# Side-chain replacements in a nanobody against a Bet v I/Major latex protein

The target was a Bet v I/Major latex protein domain-containing protein from Brassiceae, and the sequence used may be one domain of it. Its modelled binding site consisted mainly of helices and neighbouring loops.

Target sequence: MVRATMQSSMVGEIETTIEIKAPAQKYYHMLTGKPKDLPKASPENLQRCDVLEGEPGNVGRIIFWNYVTDGQPKVMEERIEALEPKKNLMVSRVIGGDLMKEFKNFFLTIQATPKQRGPGSFVKCQLKYEKIDKKVADPEDILVLFVNASRDMDEMLSSEF

Starting nanobody: DVQLVESGGGLVQPGGSLRLSCAASGFTISTYRMSWFRQAPGKEREFIGAIPFTSGVTYYADSEKGRFTISRDNSKNTLYLQMNSLRPEDTAVYYCAARNYNTGSGRNDRDYWGQGTLVTVSS

In silico complex, binder last:
Amino acid sequence: MVRATMQSSMVGEIETTIEIKAPAQKYYHMLTGKPKDLPKASPENLQRCDVLEGEPGNVGRIIFWNYVTDGQPKVMEERIEALEPKKNLMVSRVIGGDLMKEFKNFFLTIQATPKQRGPGSFVKCQLKYEKIDKKVADPEDILVLFVNASRDMDEMLSSEF
Amino acid sequence: DVQLVESGGGLVQPGGSLRLSCAASGFTISTYRMSWFRQAPGKEREFIGAIPFTSGVTYYADSEKGRFTISRDNSKNTLYLQMNSLRPEDTAVYYCAARNYNTGSGRNDRDYWGQGTLVTVSS
């Protein structure tokens, strides 16, 4: 069936995990409750954050980002689809911006998990998406953005006030 | 070819001041996020502060309590750490580091580190 083959080659899922020194709950609270701190922590990667609708930390919040990948400034508009504070997990859906030129049904799942031994946490970003064209590359640049921003966030969280 | 060389370390009395320098070669610091770290014997490397290249707005770990100031001179390709009101617990090897984000891979191995300079604060 041609549809099944195209859907298999068009639907993708990629992820990455990094280790940070900050507690998982602090990472989650910065990400969900204080998104305007992300450009302060990582201005090289996240240049602007505007809350367009809703309050930080709420499902249905719409956020606009200016970000940089591959040395190029880009924009993203995302809606928070789910929050699980006890699991330090957030799901968002891309609803506008540069990614919509190449993708549809684009979801980010970010979760911070405490290390079982010692201080620190693992933070994971999973991307689920459908390419609008099979020639579209997987969005590895968004995982790079996640890693770079998360390392910078970790430095700021280590400087807690 | 890429090198960061810290200097200005030494022995200082409690309450004293010291200015560390980090000279960069093989790259231009104006396009890098520049940071200072320190490591006391037997402890993990500790973040002190950073100066992002885009904003230029420095920020510091809370443990410094406003005693340290990071600056840079792009014309000399040099990063500085001014340390005031030094305490015995500031005794450590001090490192500068450079982070660059201009590739799309997200690899952590692009951080450059100096070899460090020893600061000893004797009571």
């Amino acid at each position: 069936m041609v549809r099944a083959t195209m859907q298999s080659s068009m639907v993708g899922e990629i992820e990455t995990t990094i280790e940070i020194k900050a507690p998982a709950q602090k990472y989650y609270h910065m990400l969900t409750g204080k998104p305007k701190d992300l450009p302060k922590a990582s201005p090289e990667n996240l240049q602007r954050c505007d809350v367009l609708e809703g309050e930080p930390g709420n499902v249905g919040r719409i956020i606009f980002w200016n970000y940089v990948t591959d040395g190029q400034p880009k924009v993203m508009e995302e809606r928070i689809e789910a929050l699980e504070p006890k699991k330090n997990l957030m799901v968002s859906r891309v609803i506008g911006g540069d990614l919509m030129k190449e993708f549809k049904n684009f979801f980010l799942t970010i979760q911070a998990t405490p290390k079982q031994r010692g201080p620190g946490s693992f933070v994971k970003c999973q991307l689920k998406y459908e390419k609008i064209d099979k020639k579209v590359a997987d969005p590895e640049d968004i995982l790079v953005l996640f890693v770079n921003a998360s390392r910078d966030m970790d430095e700021m969280l280590s400087s807690e006030f | 070819d890429v090198q960061l060389v810290e200097s200005g370390g030494g022995l200082v009395q409690p309450g004293g001041s010291l200015r560390l320098s980090c000279a960069a070669s093989g790259f231009t610091i104006s396009t890098y996020r520049m940071s200072w770290f320190r490591q006391a014997p037997g402890k993990e490397r500790e973040f002190i502060g950073a100066i992002p290249f885009t904003s230029g707005v420095t920020y510091y770990a809370d443990s410094e309590k406003g005693r340290f100031t990071i600056s840079r001179d792009n014309s000399k390709n040099t990063l500085y750490l001014q340390m005031n009101s030094l305490r015995p617990e500031d005794t450590a090897v001090y490192y500068c580091a450079a982070r660059n984000y201009n590739t799309g891979s997200g690899r952590n191995d692009r951080d450059y580190w100096g070899q460090g300079t020893l600061v000893t604060v004797s009571s």

Numbering is sequential along each chain and follows no antibody scheme. In the starting model, the binder's CDR2 lay against target Pro43 and Glu44, while residues from CDR1, CDR3 and the framework met the target helix carrying Arg151, Asp152 and Glu155. All structures and outcomes here come from computational prediction, and no affinity was measured. Each variant was made from the best design so far and compared with it.

## 1. R99K

The predicted effect of R99K, in CDR3, was negative. Binder Arg99 had formed salt bridges with target Asp152 and Glu155 while resting against target Arg151, despite their like charges. The lysine variant could not be placed reliably. Lysine retains the charge, so the broader reach of arginine's guanidinium group probably mattered, and Arg99 was kept.

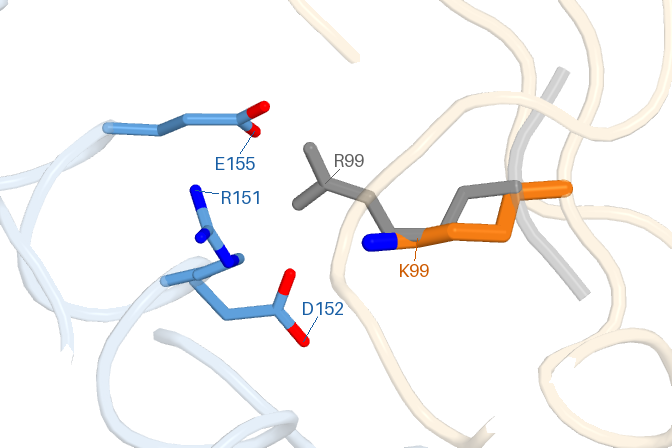
R99K near target Arg151, Asp152 and Glu155, with the old side chain gray, the new one orange and target residues blue. Only one of the repeated predictions is pictured each time, with dashes for its possible hydrogen bonds; the text counts only contacts that most of the models share.

## 2. R33H

In CDR1, R33H had a negative predicted effect. Binder Arg33 had hydrogen-bonded to the backbone of target Ala41 and formed salt bridges with target Glu44, Asp152 and Glu155. With histidine, the binding geometry was uncertain. This shorter, mostly neutral side chain presumably could not span the acidic cluster, and the replacement was dropped.

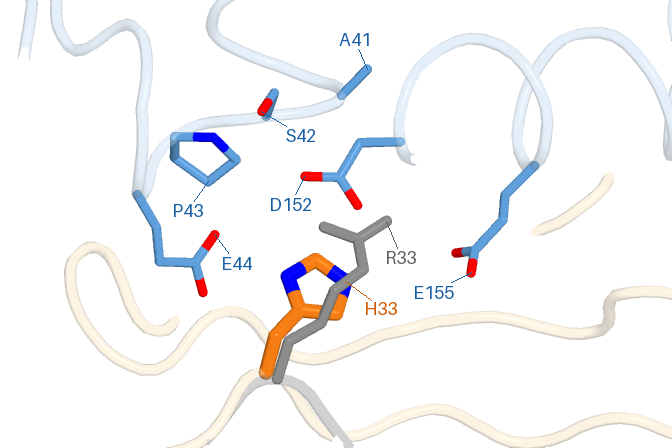
R33H with target Ala41, Glu44, Asp152 and Glu155.

## 3. T54I

For T54I, in CDR2, the predicted effect was strongly positive. Binder Thr54 had touched only target Glu44, whereas isoleucine also packed against target Pro43 and made a backbone hydrogen bond to Glu44. Elsewhere, hydrogen bonds appeared between binder Tyr101 and target Glu44, and between the backbone of binder Asn102 and target Asn148. A larger nonpolar side chain suits a proline ring and may have settled the wider interface. This variant became the best design so far.

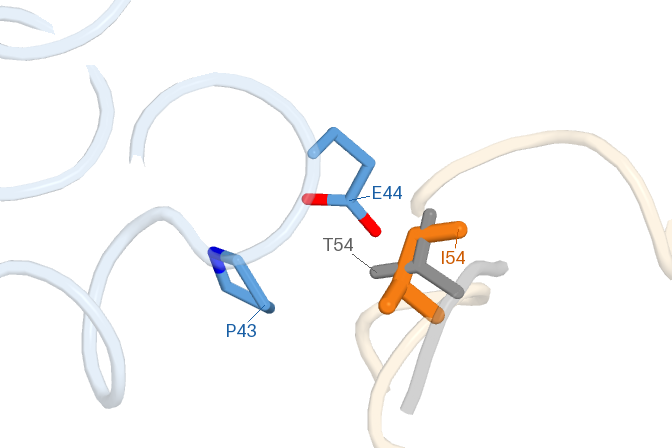
T54I beside target Pro43 and Glu44.

## 4. Y101F

The CDR3 replacement Y101F had a large negative predicted effect. Binder Tyr101 had hydrogen-bonded to target Glu44 and Asp152, packing against these and target Asn148. Phenylalanine gave no dependable model of the complex. Because it lacks only the hydroxyl, that group's bonds to the carboxylates were probably important. Tyrosine stayed.

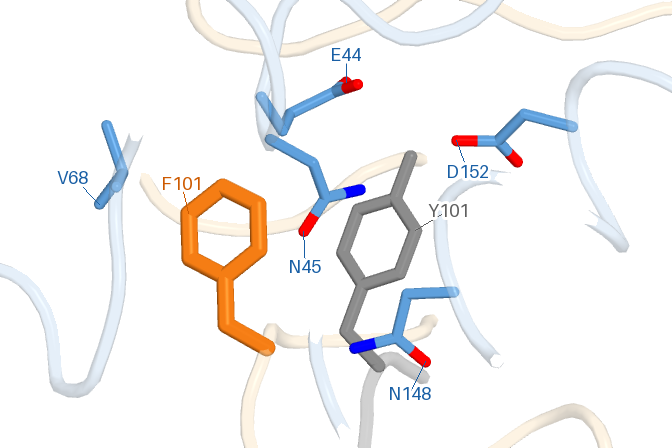
Y101F among target Glu44, Asn45, Asn148 and Asp152.

## 5. Y59K

Y59K, in CDR2, was strongly negative in its predicted effect and was set aside. Binder Tyr59 had rested on target Met156, but the lysine variant's placement was too uncertain to assign contacts. Although acidic target residues lay nearby, a charged group may have been a poor partner for the nonpolar methionine.

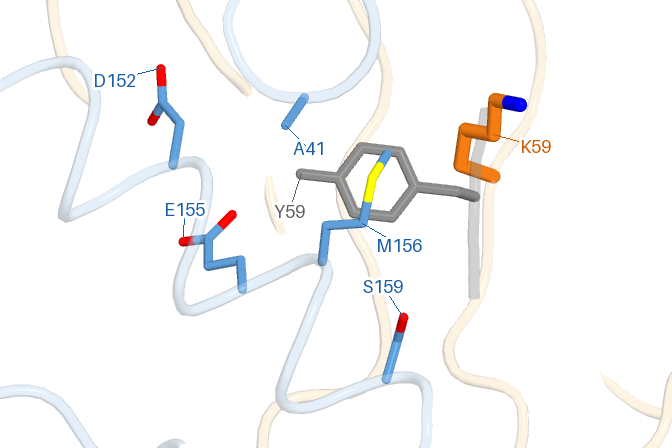
Y59K laid onto the earlier design's pose, near target Ala41, Glu155 and Met156.

## 6. R99I

With R99I, the predicted effect was strongly negative. Isoleucine cannot form the salt bridges that binder Arg99 made with target Asp152 and Glu155, and no reliable arrangement of the complex emerged. Losing both charge and length probably left these acids poorly matched, and arginine remained.

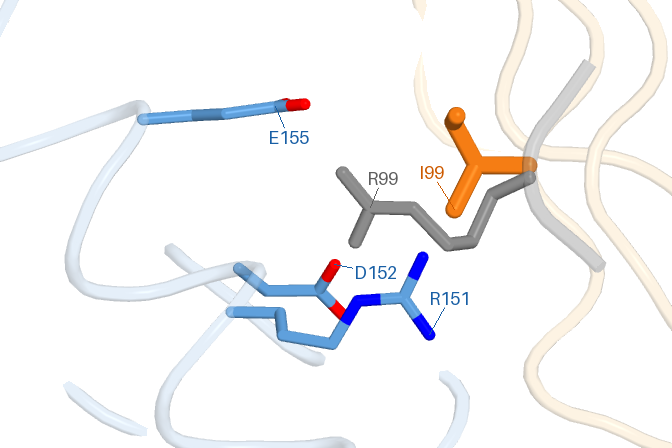
R99I superimposed on the earlier design's pose, with target Arg151, Asp152 and Glu155.

## 7. P52T

A large negative predicted effect followed from P52T in CDR2. Binder Pro52 had packed against target Pro43, whereas the threonine variant could not be positioned with confidence. Proline offers a compact nonpolar ring and restricts the backbone, so either packing or loop shape may have suffered. Pro52 was retained.

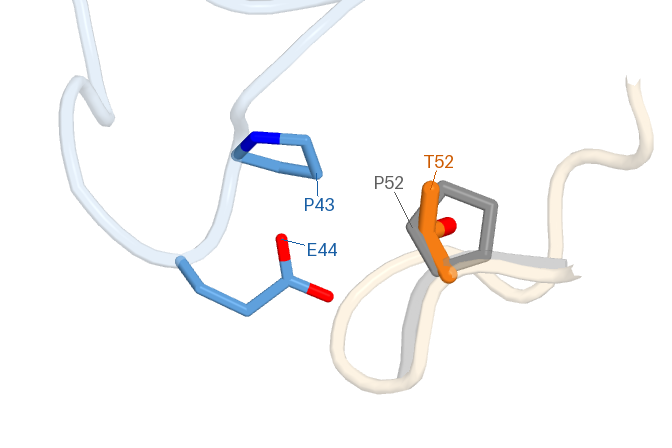
P52T beside target Pro43 and Glu44.

## 8. Y101N

The predicted effect of Y101N was negative. Binder Asn101 still touched target Asn148 but lost tyrosine's packing and hydrogen bonds with target Glu44 and Asp152. Asparagine is polar, but was probably too short to link these acids. A new hydrogen bond from binder Tyr59 to target Glu155 evidently did not compensate, and the variant was discarded.

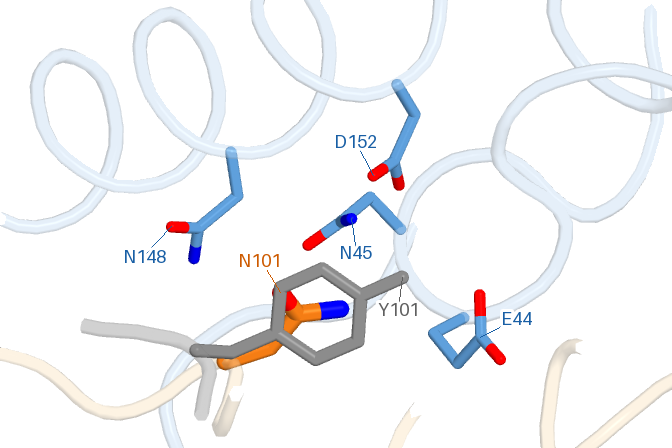
Y101N with target Glu44, Asn45, Asn148 and Asp152.

## 9. Y59L

Y59L had a positive predicted effect. Leucine kept tyrosine's contact with target Met156 and added one with target Ala41, although the backbone hydrogen bond from binder Ile54 to target Glu44 disappeared. Taken with the lysine variant, this suggested that the position preferred a nonpolar side chain of moderate size. Leu59 joined Ile54 in the best design so far.

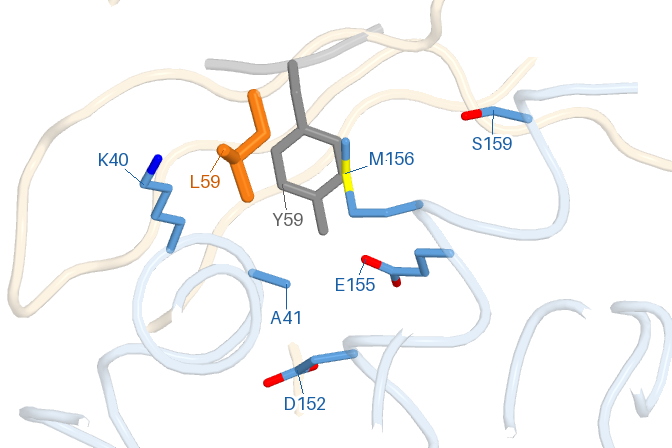
Y59L near target Lys40, Ala41, Glu155 and Met156.

## 10. Y101N

Repeated in the design carrying Leu59, Y101N had a strongly negative predicted effect. Asparagine now touched only target Glu44 and made none of tyrosine's hydrogen bonds. Binder Leu59 lost contact with target Met156, and binder Asn102 lost its backbone bond to target Asn148. A potentially repulsive approach of binder Asp62 to target Glu160 also vanished, without rescuing the variant. Tyr101, favored in both backgrounds, was kept.

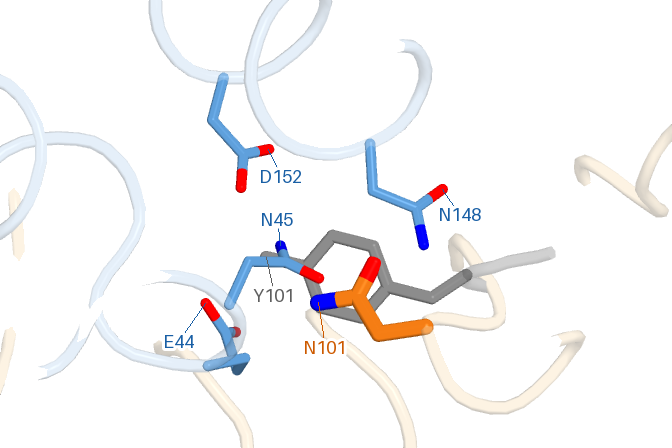
Y101N amid target Glu44, Asn45, Asn148 and Asp152.

## 11. D111G

For D111G, in CDR3, the predicted effect was large and negative. Binder Asp111 had formed a salt bridge with target Arg151, while glycine made no persistent contact. Binder Asp109 took up a bridge to Arg151, and binder Ile54 regained its backbone bond to target Glu44. However, binder Arg99 and Leu59 lost their packing against target Arg151 and Met156, respectively. Asp111 may have helped the opposing arginines sit together, or glycine may have loosened the loop. Aspartate stayed.

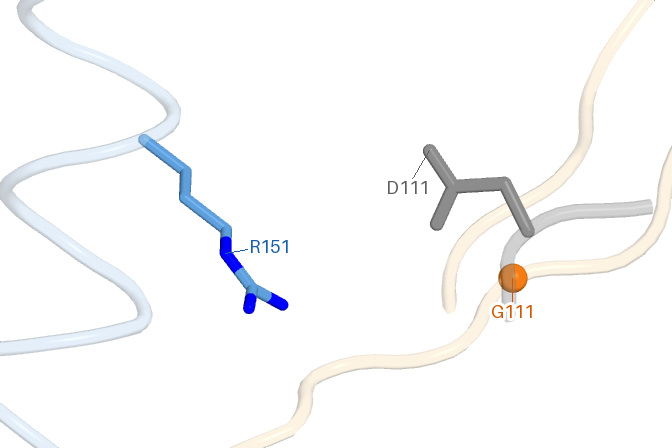
D111G opposite target Arg151.

## 12. G104L

The predicted effect of G104L, in CDR3, was positive. Binder Gly104 had only grazed target Val144, whereas leucine packed against target Asp70, Glu140 and Asp141. These residues are acidic, but their carbon atoms can still support a nonpolar side chain, and the added surface probably helped. Binder Arg33 also gained packing against target Glu44, while binder Leu59 lost contact with target Met156. Leu104 was carried forward.

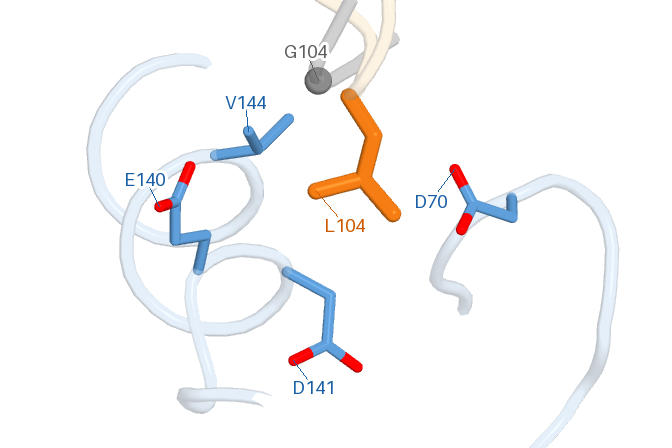
G104L with target Asp70, Glu140, Asp141 and Val144.

## 13. N102L

N102L, in CDR3, had an essentially neutral predicted effect. Leucine preserved the backbone hydrogen bond to target Asn148 and added packing against target Val144 and Val147. The contacts did not explain why this brought no benefit, and Asn102 remained.

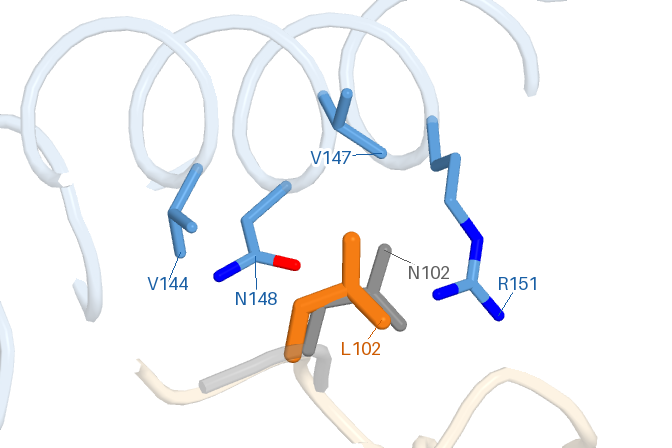
N102L near target Val144, Val147, Asn148 and Arg151.

## 14. P52R

P52R produced a strongly negative predicted effect. Binder Pro52 had lain against target Pro43, and the arginine variant yielded no trustworthy binding geometry. Bulk or charge could have contributed, but small, neutral threonine had also fared badly. Loss of proline's particular shape was the simpler inference, and proline was kept.

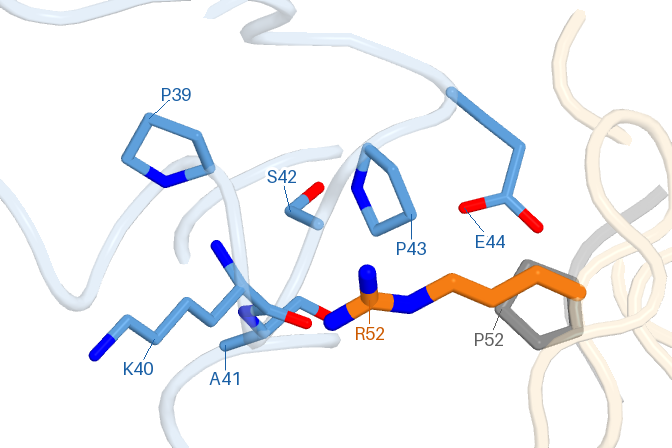
R52 of the P52R variant laid onto the earlier design's pose, beside target Pro39 through Glu44.

## 15. R99Y

The predicted effect of R99Y was strongly negative. Tyrosine still packed against target Arg151 but could not form salt bridges with target Asp152 and Glu155. Binder Ile54 also lost contact with target Pro43, and binder Asn100 lost its backbone bond to Arg151. Arginine's pairing with the acids apparently outweighed any repulsion from Arg151, and Arg99 stayed.

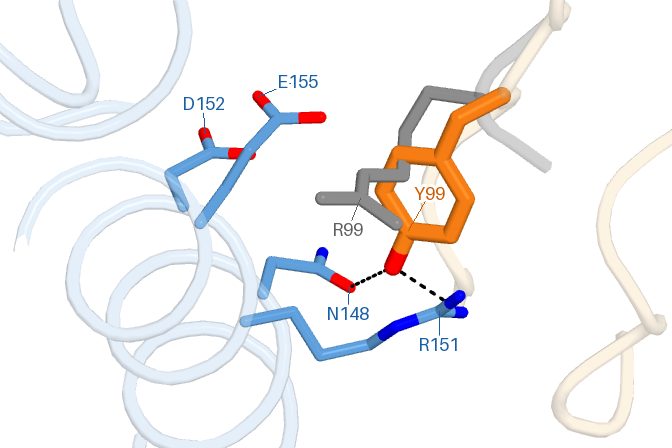
R99Y with target Asn148, Arg151, Asp152 and Glu155.

## 16. N102Y

With N102Y, the predicted effect was negligible. Tyrosine kept the backbone hydrogen bond to target Asn148 and touched target Val147, while binder framework residue Phe37 lost contact with target Glu155. Every residue tried here made the same backbone bond, which may explain the position's tolerance. The replacement was not adopted.

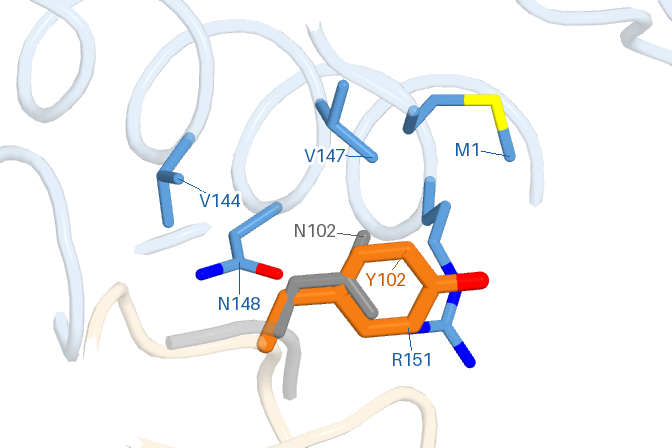
N102Y near target Val144, Val147, Asn148 and Arg151.

## What the predictions favor

The best design overall carried T54I + Y59L + G104L. Their combined predicted effect relative to the start was strongly positive, and the interface was modelled with confidence.

Final nanobody: DVQLVESGGGLVQPGGSLRLSCAASGFTISTYRMSWFRQAPGKEREFIGAIPFISGVTLYADSEKGRFTISRDNSKNTLYLQMNSLRPEDTAVYYCAARNYNTLSGRNDRDYWGQGTLVTVSS

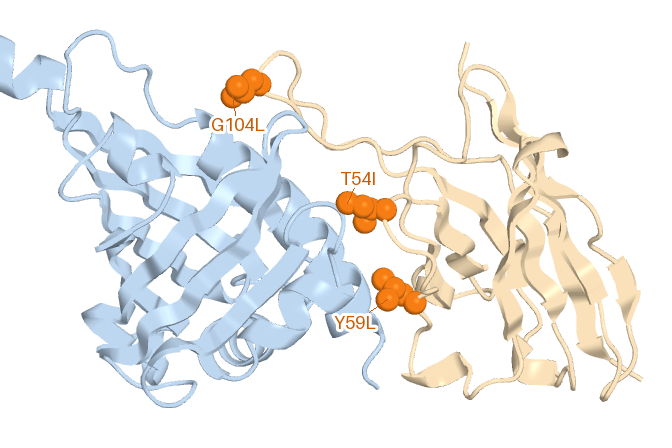
The whole final complex, with the target pale blue, the binder pale orange and side chains that differ from the start as orange spheres.

Against this target, the predictions favor a charged, hydrogen-bonding core. Binder positions 33 and 99 call for arginine facing target Asp152 and Glu155, position 101 for tyrosine linking target Glu44 and Asp152, and position 111 for aspartate opposite target Arg151.

Around that core, they favor nonpolar packing: binder Pro52 and Ile54 against target Pro43, binder Leu59 against target Ala41, and binder Leu104 against target Asp70, Glu140 and Asp141. Binder position 102 bonds through its backbone and tolerated larger side chains without gain.

They argue against putting lysine at binder position 59, replacing Pro52, or altering the core's polar groups. Even conservative replacements there, arginine to lysine or tyrosine to phenylalanine, were predicted to weaken binding.